The site on the gamma subunit of the oxygenase component of a bacterial alkene monooxygenase system posed a problem of mixed chemistry. One loop offered valines, a phenylalanine and exposed backbone, with arginines and aspartates close by, so an antibody Fv had to cover greasy surface while accommodating charges of both signs. Every structure here was computed, and every verdict on binding is a prediction from a modeled interface, with nothing measured.

Target sequence: MSLFPIVGRFVGDFVPHLVAVDTSDTIDQIAEKVAVHTVGRRLPPDPTATGYEVLLDGETLDGGATLEAIMTKREMLPLQWFDVRFKK

Starting Fv: VH: QVQLVQSGAEVKKPGASVKVSCKGSGYTFTDAYIHWVRQAPGQRLEWIGEIDPKYEYPYYNQKFKGRVTLTVDISASTAYMELSSLRSEDTAVYYCAREVMVLSPEYGMDVWGQGTLVTVSS VL: DVVMTQSPLSLPVTPGEPASISCRSSQSLLDDFVGILLNWYLQKPGQSPQLLIYGGSNRFSGVPDRFSGSGSGTDFTLKISRVEAEDVGVYYCMQIVRLPFTFGQGTKVEIK

Modelled complex:
């Protein structure tokens, strides 16, 4: 369980955010930590969305996976960029 | 030399649709959002919506939701705005403009297209 | 929607004199991470809008230093220290703090 800084951008927001996450967080939990900076602030909530999706280098990540599980499959440095969008 | 070039003027009847194109050049098209803004004669600028070309993900001014569709063709570096169910009050000059991320040295709608006059008359 | 209100709506000036344009917002334009999210645009006669000021006070590249932006919270000012003939046009403030993004009514600056 380790603190890990990321850069999170919610799709449609031109302001990316520095977000502190935990390596034990699921991808869905990371999405929520990014979304709170944007949804209901700059961008409205989407009542038709079923949740969020997280993309890394254009690839949609498994929402149930932990960050540390993702990190075992690839090298990831602090301030890794994550894109987050509404799941349809 | 960053440039946005729009399609030519359109004349439409009420109830029709219009599709305006906006071709970007001189930059990586997916690095910036494309905004659409209109200006009716003698009126203020009005934001229509934006699209992230990387994910083809649009956001709309709720005033236009249901009538406006924003799309992109990444391979052609071109954004499109389609406005349906046209009314006479939709007569305006329609602009596209790019906006780079805040982490760029300068941000805002820094490059605008030349504008496309859409006239809606019976 | 965030309402943007400019005053005056018409501003006749003599060349070489200062001009001051007010912009007020119905909500704070301060973002906790980025700061002030207000931009100023100039639309010269027959042209597309052009960016003058971003983030309340930062001049865009190529904008003369006679243009300055200031303010915080809900009250903002654009100043032209010495108006030149090329400065005529309509000035718009724009908030980018939340959707829908909104513009002020515009201030028409013209030579009297």
């Amino acid at each position: 369980m380790s603190l890990f800084p990321i850069v999170g951008r919610f799709v449609g927001d031109f302001v990316p955010h520095l977000v502190a996450v935990d390596t034990s967080d699921t991808i869905d939990q990371i999405a929520e930590k990014v979304a709170v900076h944007t949804v209901g602030r700059r961008l409205p909530p989407d009542p038709t969305a079923t949740g969020y999706e997280v993309l890394l280098d254009g690839e949609t990540l498994d929402g149930g996976a932990t960050l540390e599980a993702i990190m075992t499959k690839r090298e990831m440095l602090p301030l890794q960029w994550f894109d987050v969008r509404f799941k349809k | 030399q960053v440039q946005l070039v729009q399609s030519g003027a359109e004349v439409k009847k009420p109830g029709a649709s219009v599709k305006v194109s906006c071709k970007g050049s001189g930059y990586t098209f997916t690095d910036a959002y494309i905004h659409w803004v209109r200006q009716a004669p003698g009126q203020r600028l009005e934001w229509i919506g934006e699209i992230d070309p990387k994910y083809e993900y649009p956001y709309y001014n709720q005033k236009f939701k249901g009538r406006v569709t924003l799309t992109v063709d990444i391979s052609a570096s071109t954004a499109y705005m389609e406005l349906s169910s046209l009314r006479s009050e939709d007569t305006a000059v329609y602009y596209c403009a790019r906006e780079v991320m805040v982490l760029s040295p300068e941000y805002g709608m820094d490059v605008w297209g030349q504008g496309t006059l859409v006239t809606v008359s019976s | 929607d965030v309402v943007m209100t400019q005053s005056p709506l018409s501003l006749p000036v003599t060349p070489g004199e200062p001009a001051s344009i007010s912009c007020r917002s119905s909500q704070s334009l301060l973002d906790d991470f980025v700061g002030i999210l207000l931009n100023w645009y100039l639309q010269k006669p027959g042209q597309s809008p052009q960016l003058l000021i971003y983030g309340g006070s930062n001049r865009f590249s190529g904008v003369p230093d006679r243009f300055s932006g200031s303010g915080s919270g809900t009250d903002f000012t654009l100043k032209i220290s010495r108006v030149e003939a090329e400065d005529v046009g309509v000035y718009y403030c724009m908030q980018i703090v939340r959707l829908p993004f909104t513009f002020g009514q515009g201030t028409k600056v013209e030579i009297k």

Numbering runs sequentially along each chain. Antibody residues are marked heavy or light, and all others belong to the target. Each trial was built on and compared with the parent sequence, meaning the best design up to that point.

The first trial, heavy D52Q, replaced an aspartate that formed a salt bridge with R9 and lay against V11. It was predicted to diminish binding. The glutamine could not be placed reliably, but losing the charge opposite R9 was a plausible cause.

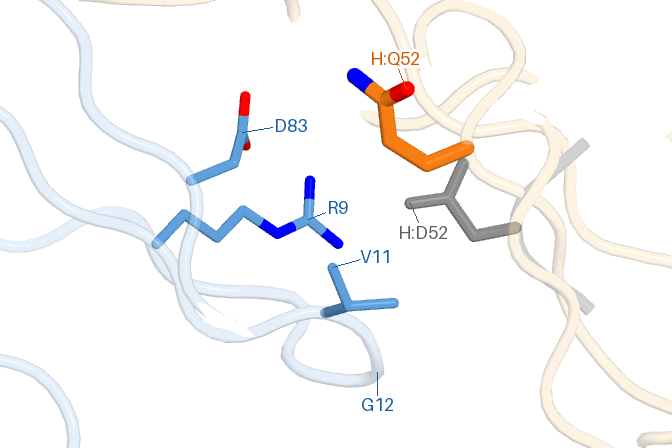
Heavy D52Q is shown with the old side chain gray, the new one orange, and target R9, V11, G12 and D83 blue. In every panel, a dashed line is a polar contact in that particular model; the text follows the consensus of the predictions, so the two can differ.

Heavy Y59H changed a tyrosine that hydrogen-bonded to the V11 backbone and touched G12, L43 and F86. Computed binding went down sharply. The modeled geometry was uncertain, though histidine may have been too short to span those partners.

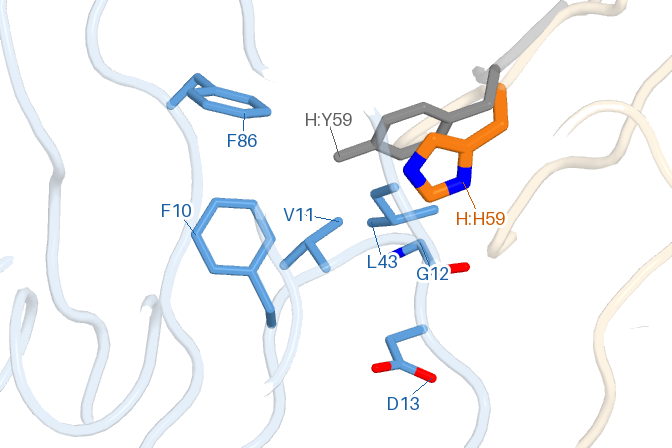
Heavy Y59H is overlaid on the parent's pose near target V11, G12, L43 and F86.

In heavy V102N/light R98D, the valine had grazed F14 and the arginine had rested against R41 and R42. The pair was predicted to be severely damaging. With no trustworthy pose, the contacts offered no explanation, and neither swap could be singled out.

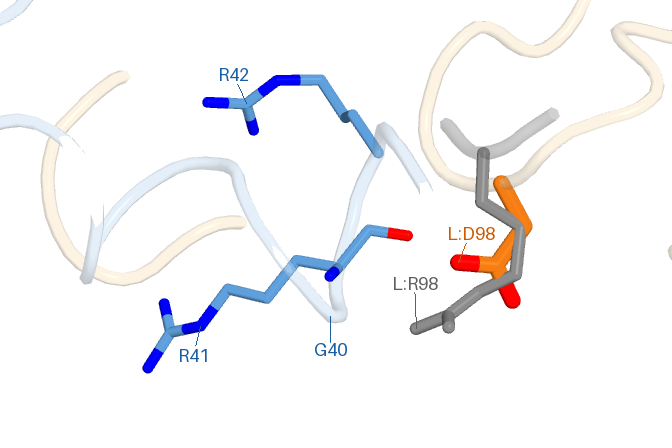
Light R98D is shown beside target G40, R41 and R42.

Heavy V102T/light F33D changed the same valine along with a CDR-L1 phenylalanine that lay against H17 and H37. This was predicted to stabilize the complex and became the parent sequence. Light D33 hydrogen-bonded to H37 and formed a salt bridge with R41, while heavy T102 only brushed F14 and P16. Packing against R42 passed from light R98 to light L37. An acid plausibly suited this basic patch, although the two swaps were never separated.

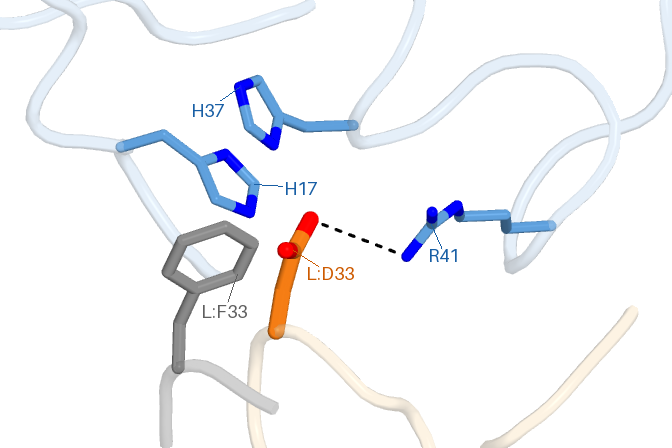
Light F33D is shown with target H17, H37 and R41.

Heavy M101I exchanged a CDR-H3 methionine that leaned on R9. The swap was predicted to be tolerated, without gain, and was not kept. Isoleucine still touched R9 and also reached W81, an addition that apparently counted for little.

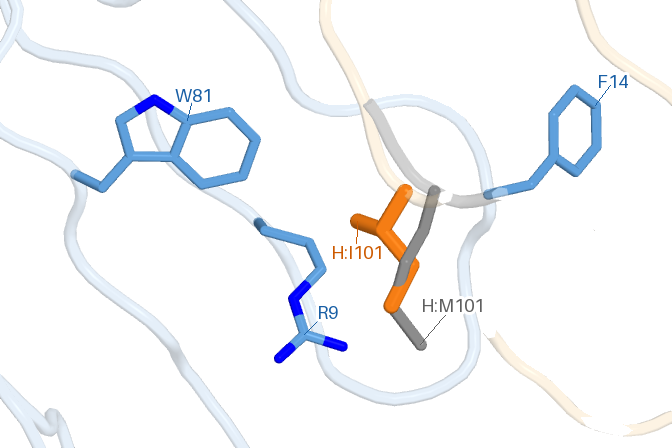
Heavy M101I appears among target R9, F14 and W81.

Light V97Y enlarged a CDR-L3 residue that only skimmed R41 and R42. It scored about level with the parent sequence, which stayed. Tyrosine engaged the arginines no more than valine had, suggesting a peripheral position.

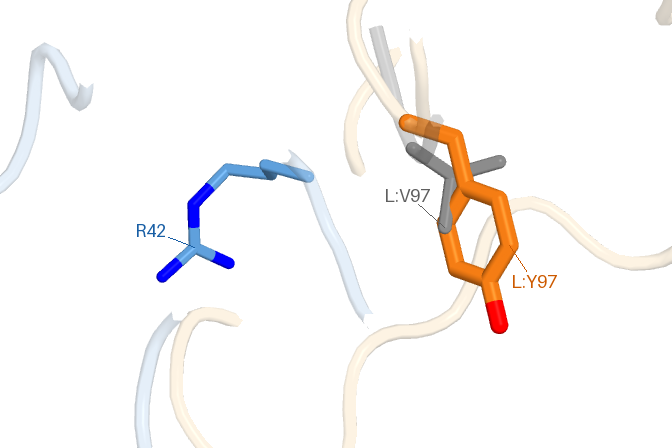
Light V97Y is shown near target R42.

Next door, light R98W replaced an arginine that by now made only glancing contact with R41 and R42. Computed binding went down. Tryptophan settled against R41, and contacts to F14, V15 and H17 appeared elsewhere. However, heavy Y59 and light L99 lost their hydrogen bonds to the target backbone, and light L37 left R42, which may have outweighed the added packing.

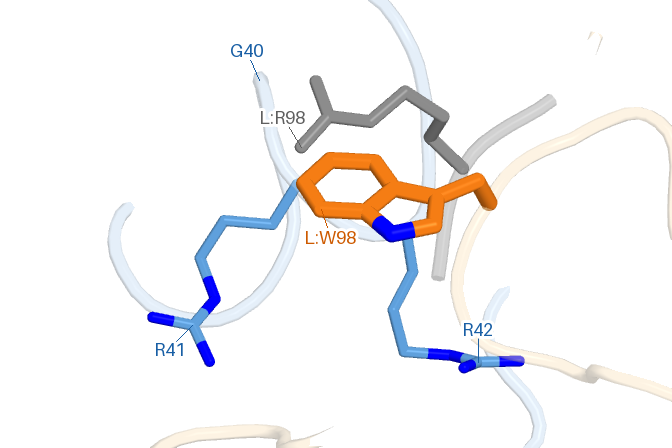
Light R98W is drawn with target G40, R41 and R42.

Heavy Y57V trimmed a CDR-H2 tyrosine that sat against V11. It was predicted to boost binding and was carried forward. Valine kept the same contact, so the ring seemed dispensable, but the contacts did not explain why the smaller residue did better.

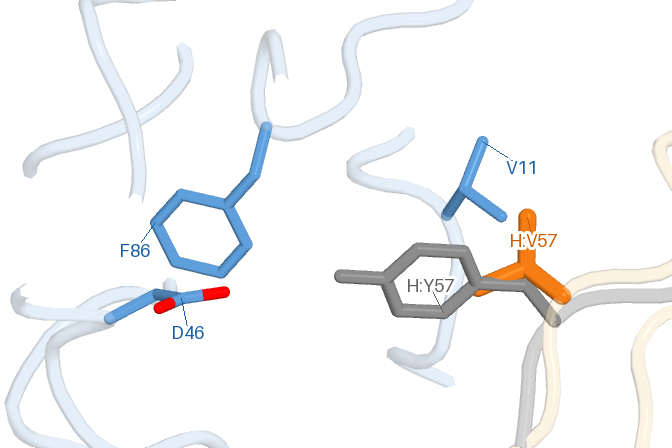
Heavy Y57V is shown with target V11, D46 and F86.

Heavy Y33L replaced a CDR-H1 tyrosine that hydrogen-bonded to R9 and the backbone of G12 and D13, while covering G12 through F14. The swap was predicted to be advantageous and joined the parent sequence. Leucine gave up those hydrogen bonds but still touched G12 and F14. Around it, heavy D52 gained a hydrogen bond to the G12 backbone, heavy M101 reached F14, and heavy Y107 reached V15. A smaller nonpolar side chain probably let its neighbors close in on the loop.

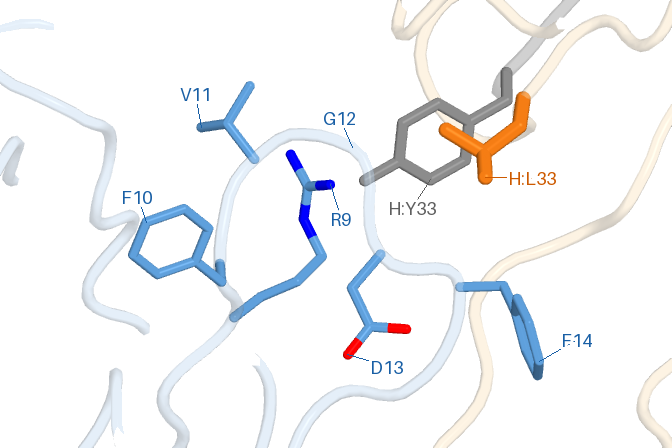
Heavy Y33L is shown along target residues R9 through F14.

Light D31S/light F101S altered an aspartate salt-bridged to R41 and R42 and a phenylalanine in contact with F14. The variant scored below the parent sequence. Light S31 scarcely reached R41, light S101 held no steady contact, and heavy Y107 and light L37 came away from V15 and F14, respectively. Lost charge pairing, lost packing or both could have been responsible.

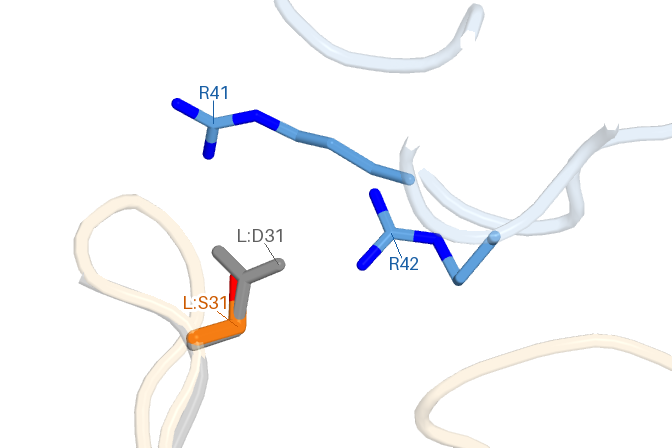
Light D31S appears beside target R41 and R42.

Heavy M101Y/heavy T102I changed the methionine touching R9 and F14 and the threonine at the fringe of F14 and P16. Together they were predicted to destabilize the complex. Tyrosine kept both contacts and hydrogen-bonded to R9, whereas isoleucine found no steady partner. Heavy Y59 regained its bond to the V11 backbone, but packing by other residues on V7, F14 and V15 was lost. The new hydrogen bonds apparently did not repay that loss.

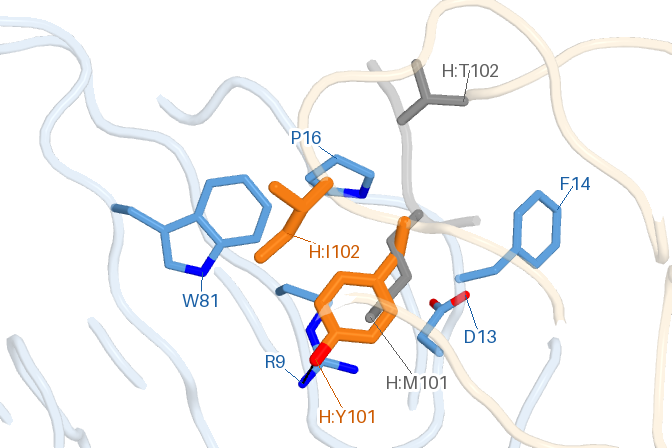
Heavy M101Y/heavy T102I is shown with target R9, D13, F14, P16 and W81.

In light V34L/light F101I, the original residues had contacted V15 and F14, respectively. The pair was predicted to diminish binding. Leucine stayed on V15, but isoleucine failed to hold F14, and light L37 lost it too. Both trials that removed the light F101 ring thus thinned the packing around F14, hinting that the ring mattered, though neither isolated it.

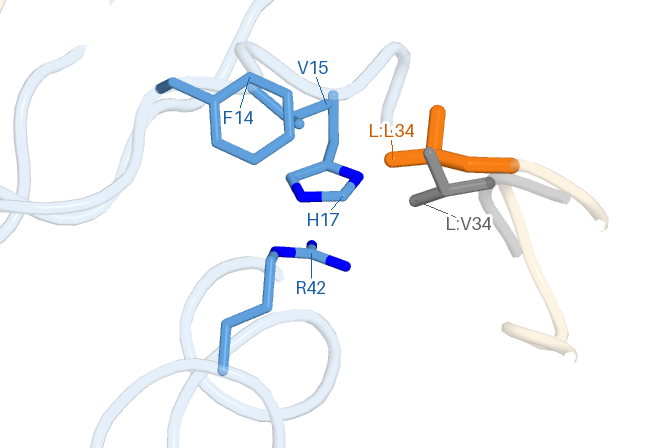
Light V34L is drawn near target F14, V15, H17 and R42.

Heavy V100I lengthened a CDR-H3 valine that hardly met F14. Computed binding was essentially unchanged, and the parent sequence was retained. Isoleucine remained just as marginal, so its extra carbon probably had nothing to press against.

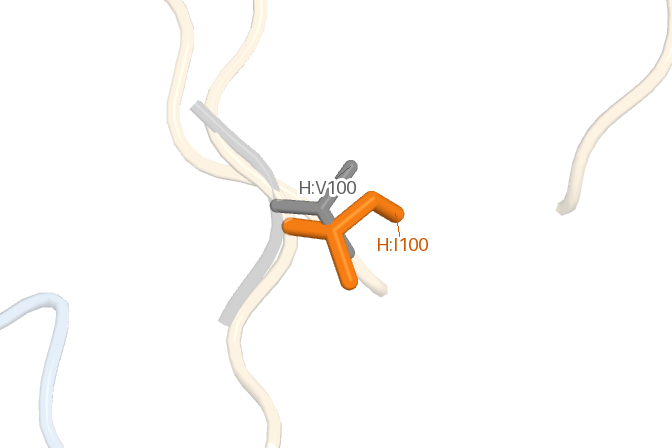
Heavy V100I is shown with no target residue close enough to draw.

Heavy L33H/heavy Y107K replaced the leucine on G12 and F14 and the tyrosine on F14 and V15. This variant scored far below the parent sequence. Histidine hydrogen-bonded to R9 and touched G12 through F14, while lysine kept only V15. Heavy D52 also lost V11, and light L37 lost F14. Placing polar groups around the target's phenyl ring was a likely cost, but this trial could not apportion it.

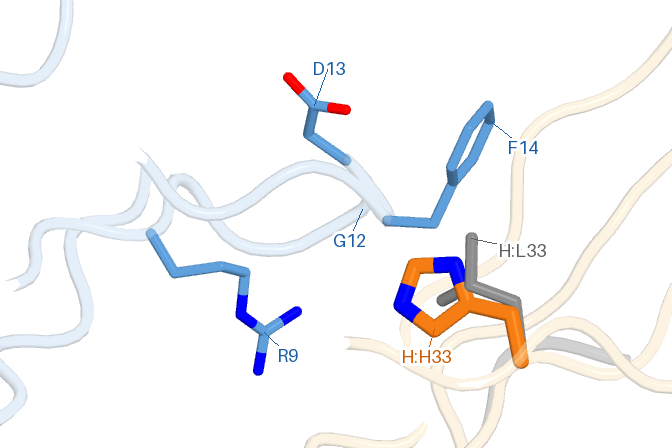
Heavy L33H, from the paired swap, is shown with target R9, G12, D13 and F14.

Heavy L33H was then tried alone, removing the same leucine from G12 and F14. It was predicted to destabilize the complex greatly, so the histidine was sufficient for a large loss. It again bonded to R9 and covered G12 through F14, but heavy D52 and light L99 lost their hydrogen bonds to the target backbone, and heavy M101 left F14. As with the original tyrosine, a polar ring here seemed to make its own contacts at other residues' expense.

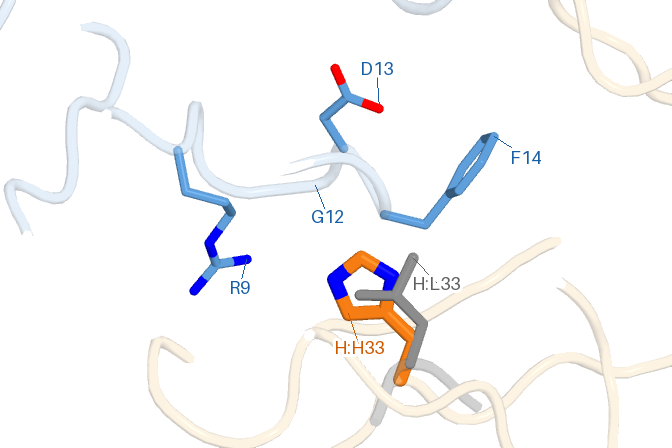
Heavy L33H, as a single swap, is shown with target R9, G12, D13 and F14.

Heavy L33V shortened the leucine that spanned G12 and F14. Computed binding went down. Valine retained only F14, and light L37 slipped off that ring. Nonpolar character alone was evidently insufficient, and the position probably needed leucine's reach as well.

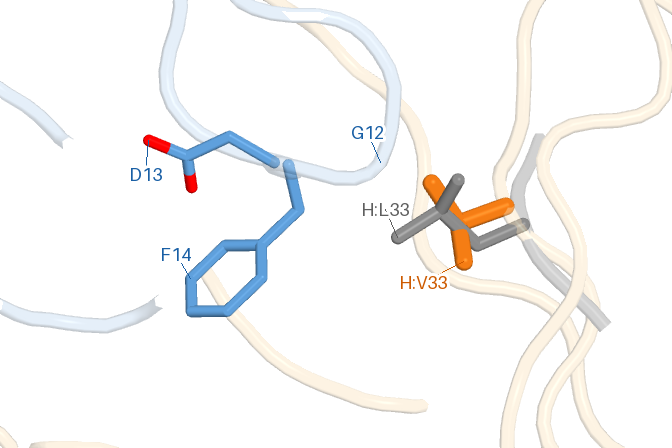
Heavy L33V appears beside target G12, D13 and F14.

Heavy E99I replaced a CDR-H3 glutamate lying against F14. The swap was predicted to boost binding and was kept. Isoleucine held the same contact, while heavy L33 gained D13, heavy Y59 gained P44 and light D33 gained H17, although light D32 lost its salt bridge to R41. A hydrocarbon probably suited the phenyl ring better than a carboxylate, which is costly to strip of water.

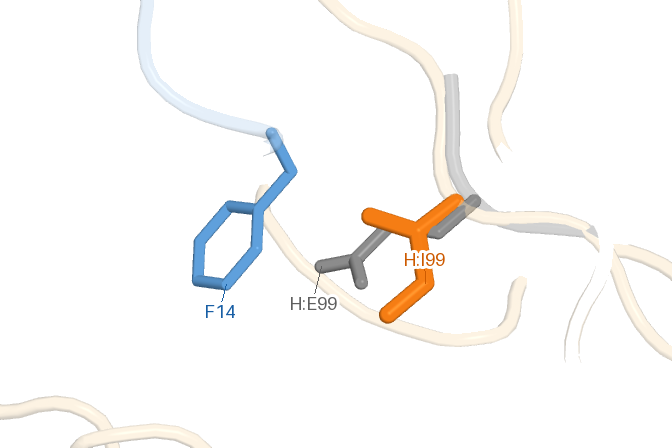
Heavy E99I is shown against target F14.

That variant was the best overall. It carried heavy Y33L/Y57V/E99I/V102T and light F33D, had a confidently modeled interface, and scored far above the start.

Final Fv: VH: QVQLVQSGAEVKKPGASVKVSCKGSGYTFTDALIHWVRQAPGQRLEWIGEIDPKYEVPYYNQKFKGRVTLTVDISASTAYMELSSLRSEDTAVYYCARIVMTLSPEYGMDVWGQGTLVTVSS VL: DVVMTQSPLSLPVTPGEPASISCRSSQSLLDDDVGILLNWYLQKPGQSPQLLIYGGSNRFSGVPDRFSGSGSGTDFTLKISRVEAEDVGVYYCMQIVRLPFTFGQGTKVEIK

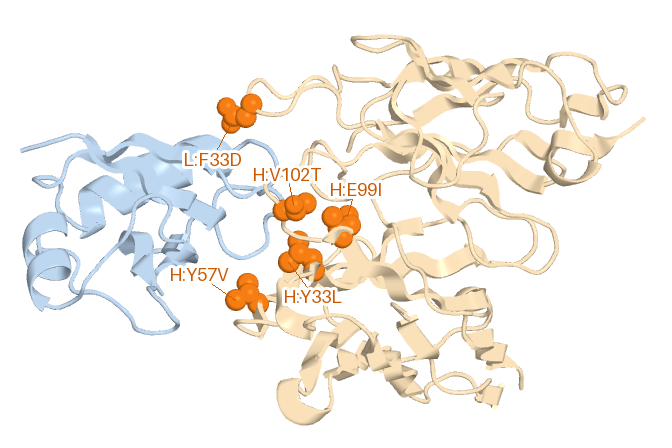
The whole final complex is shown with the target pale blue, the antibody pale orange, and side chains that differ from the start as orange spheres.

Taken together, the predictions favored a nonpolar enclosure for F14, built from heavy L33, I99, M101 and Y107 and light L37, I96 and F101. At heavy 33, leucine was preferred to both polar rings and to the shorter valine. Around that core they favored acids facing the target's arginines, with heavy D52 at R9 and, on the evidence of paired swaps, light D31 and light D33 at the R41 and R42 patch. Valine was preferred to tyrosine at heavy 57, whereas heavy 59 fared much better with tyrosine than with histidine. Extra bulk at heavy 100 or light 97 bought nothing. The changes to avoid, by these predictions, were neutralizing those acids, stripping rings from around F14 or setting polar groups against it, and adding a local contact at the cost of packing or backbone hydrogen bonds elsewhere.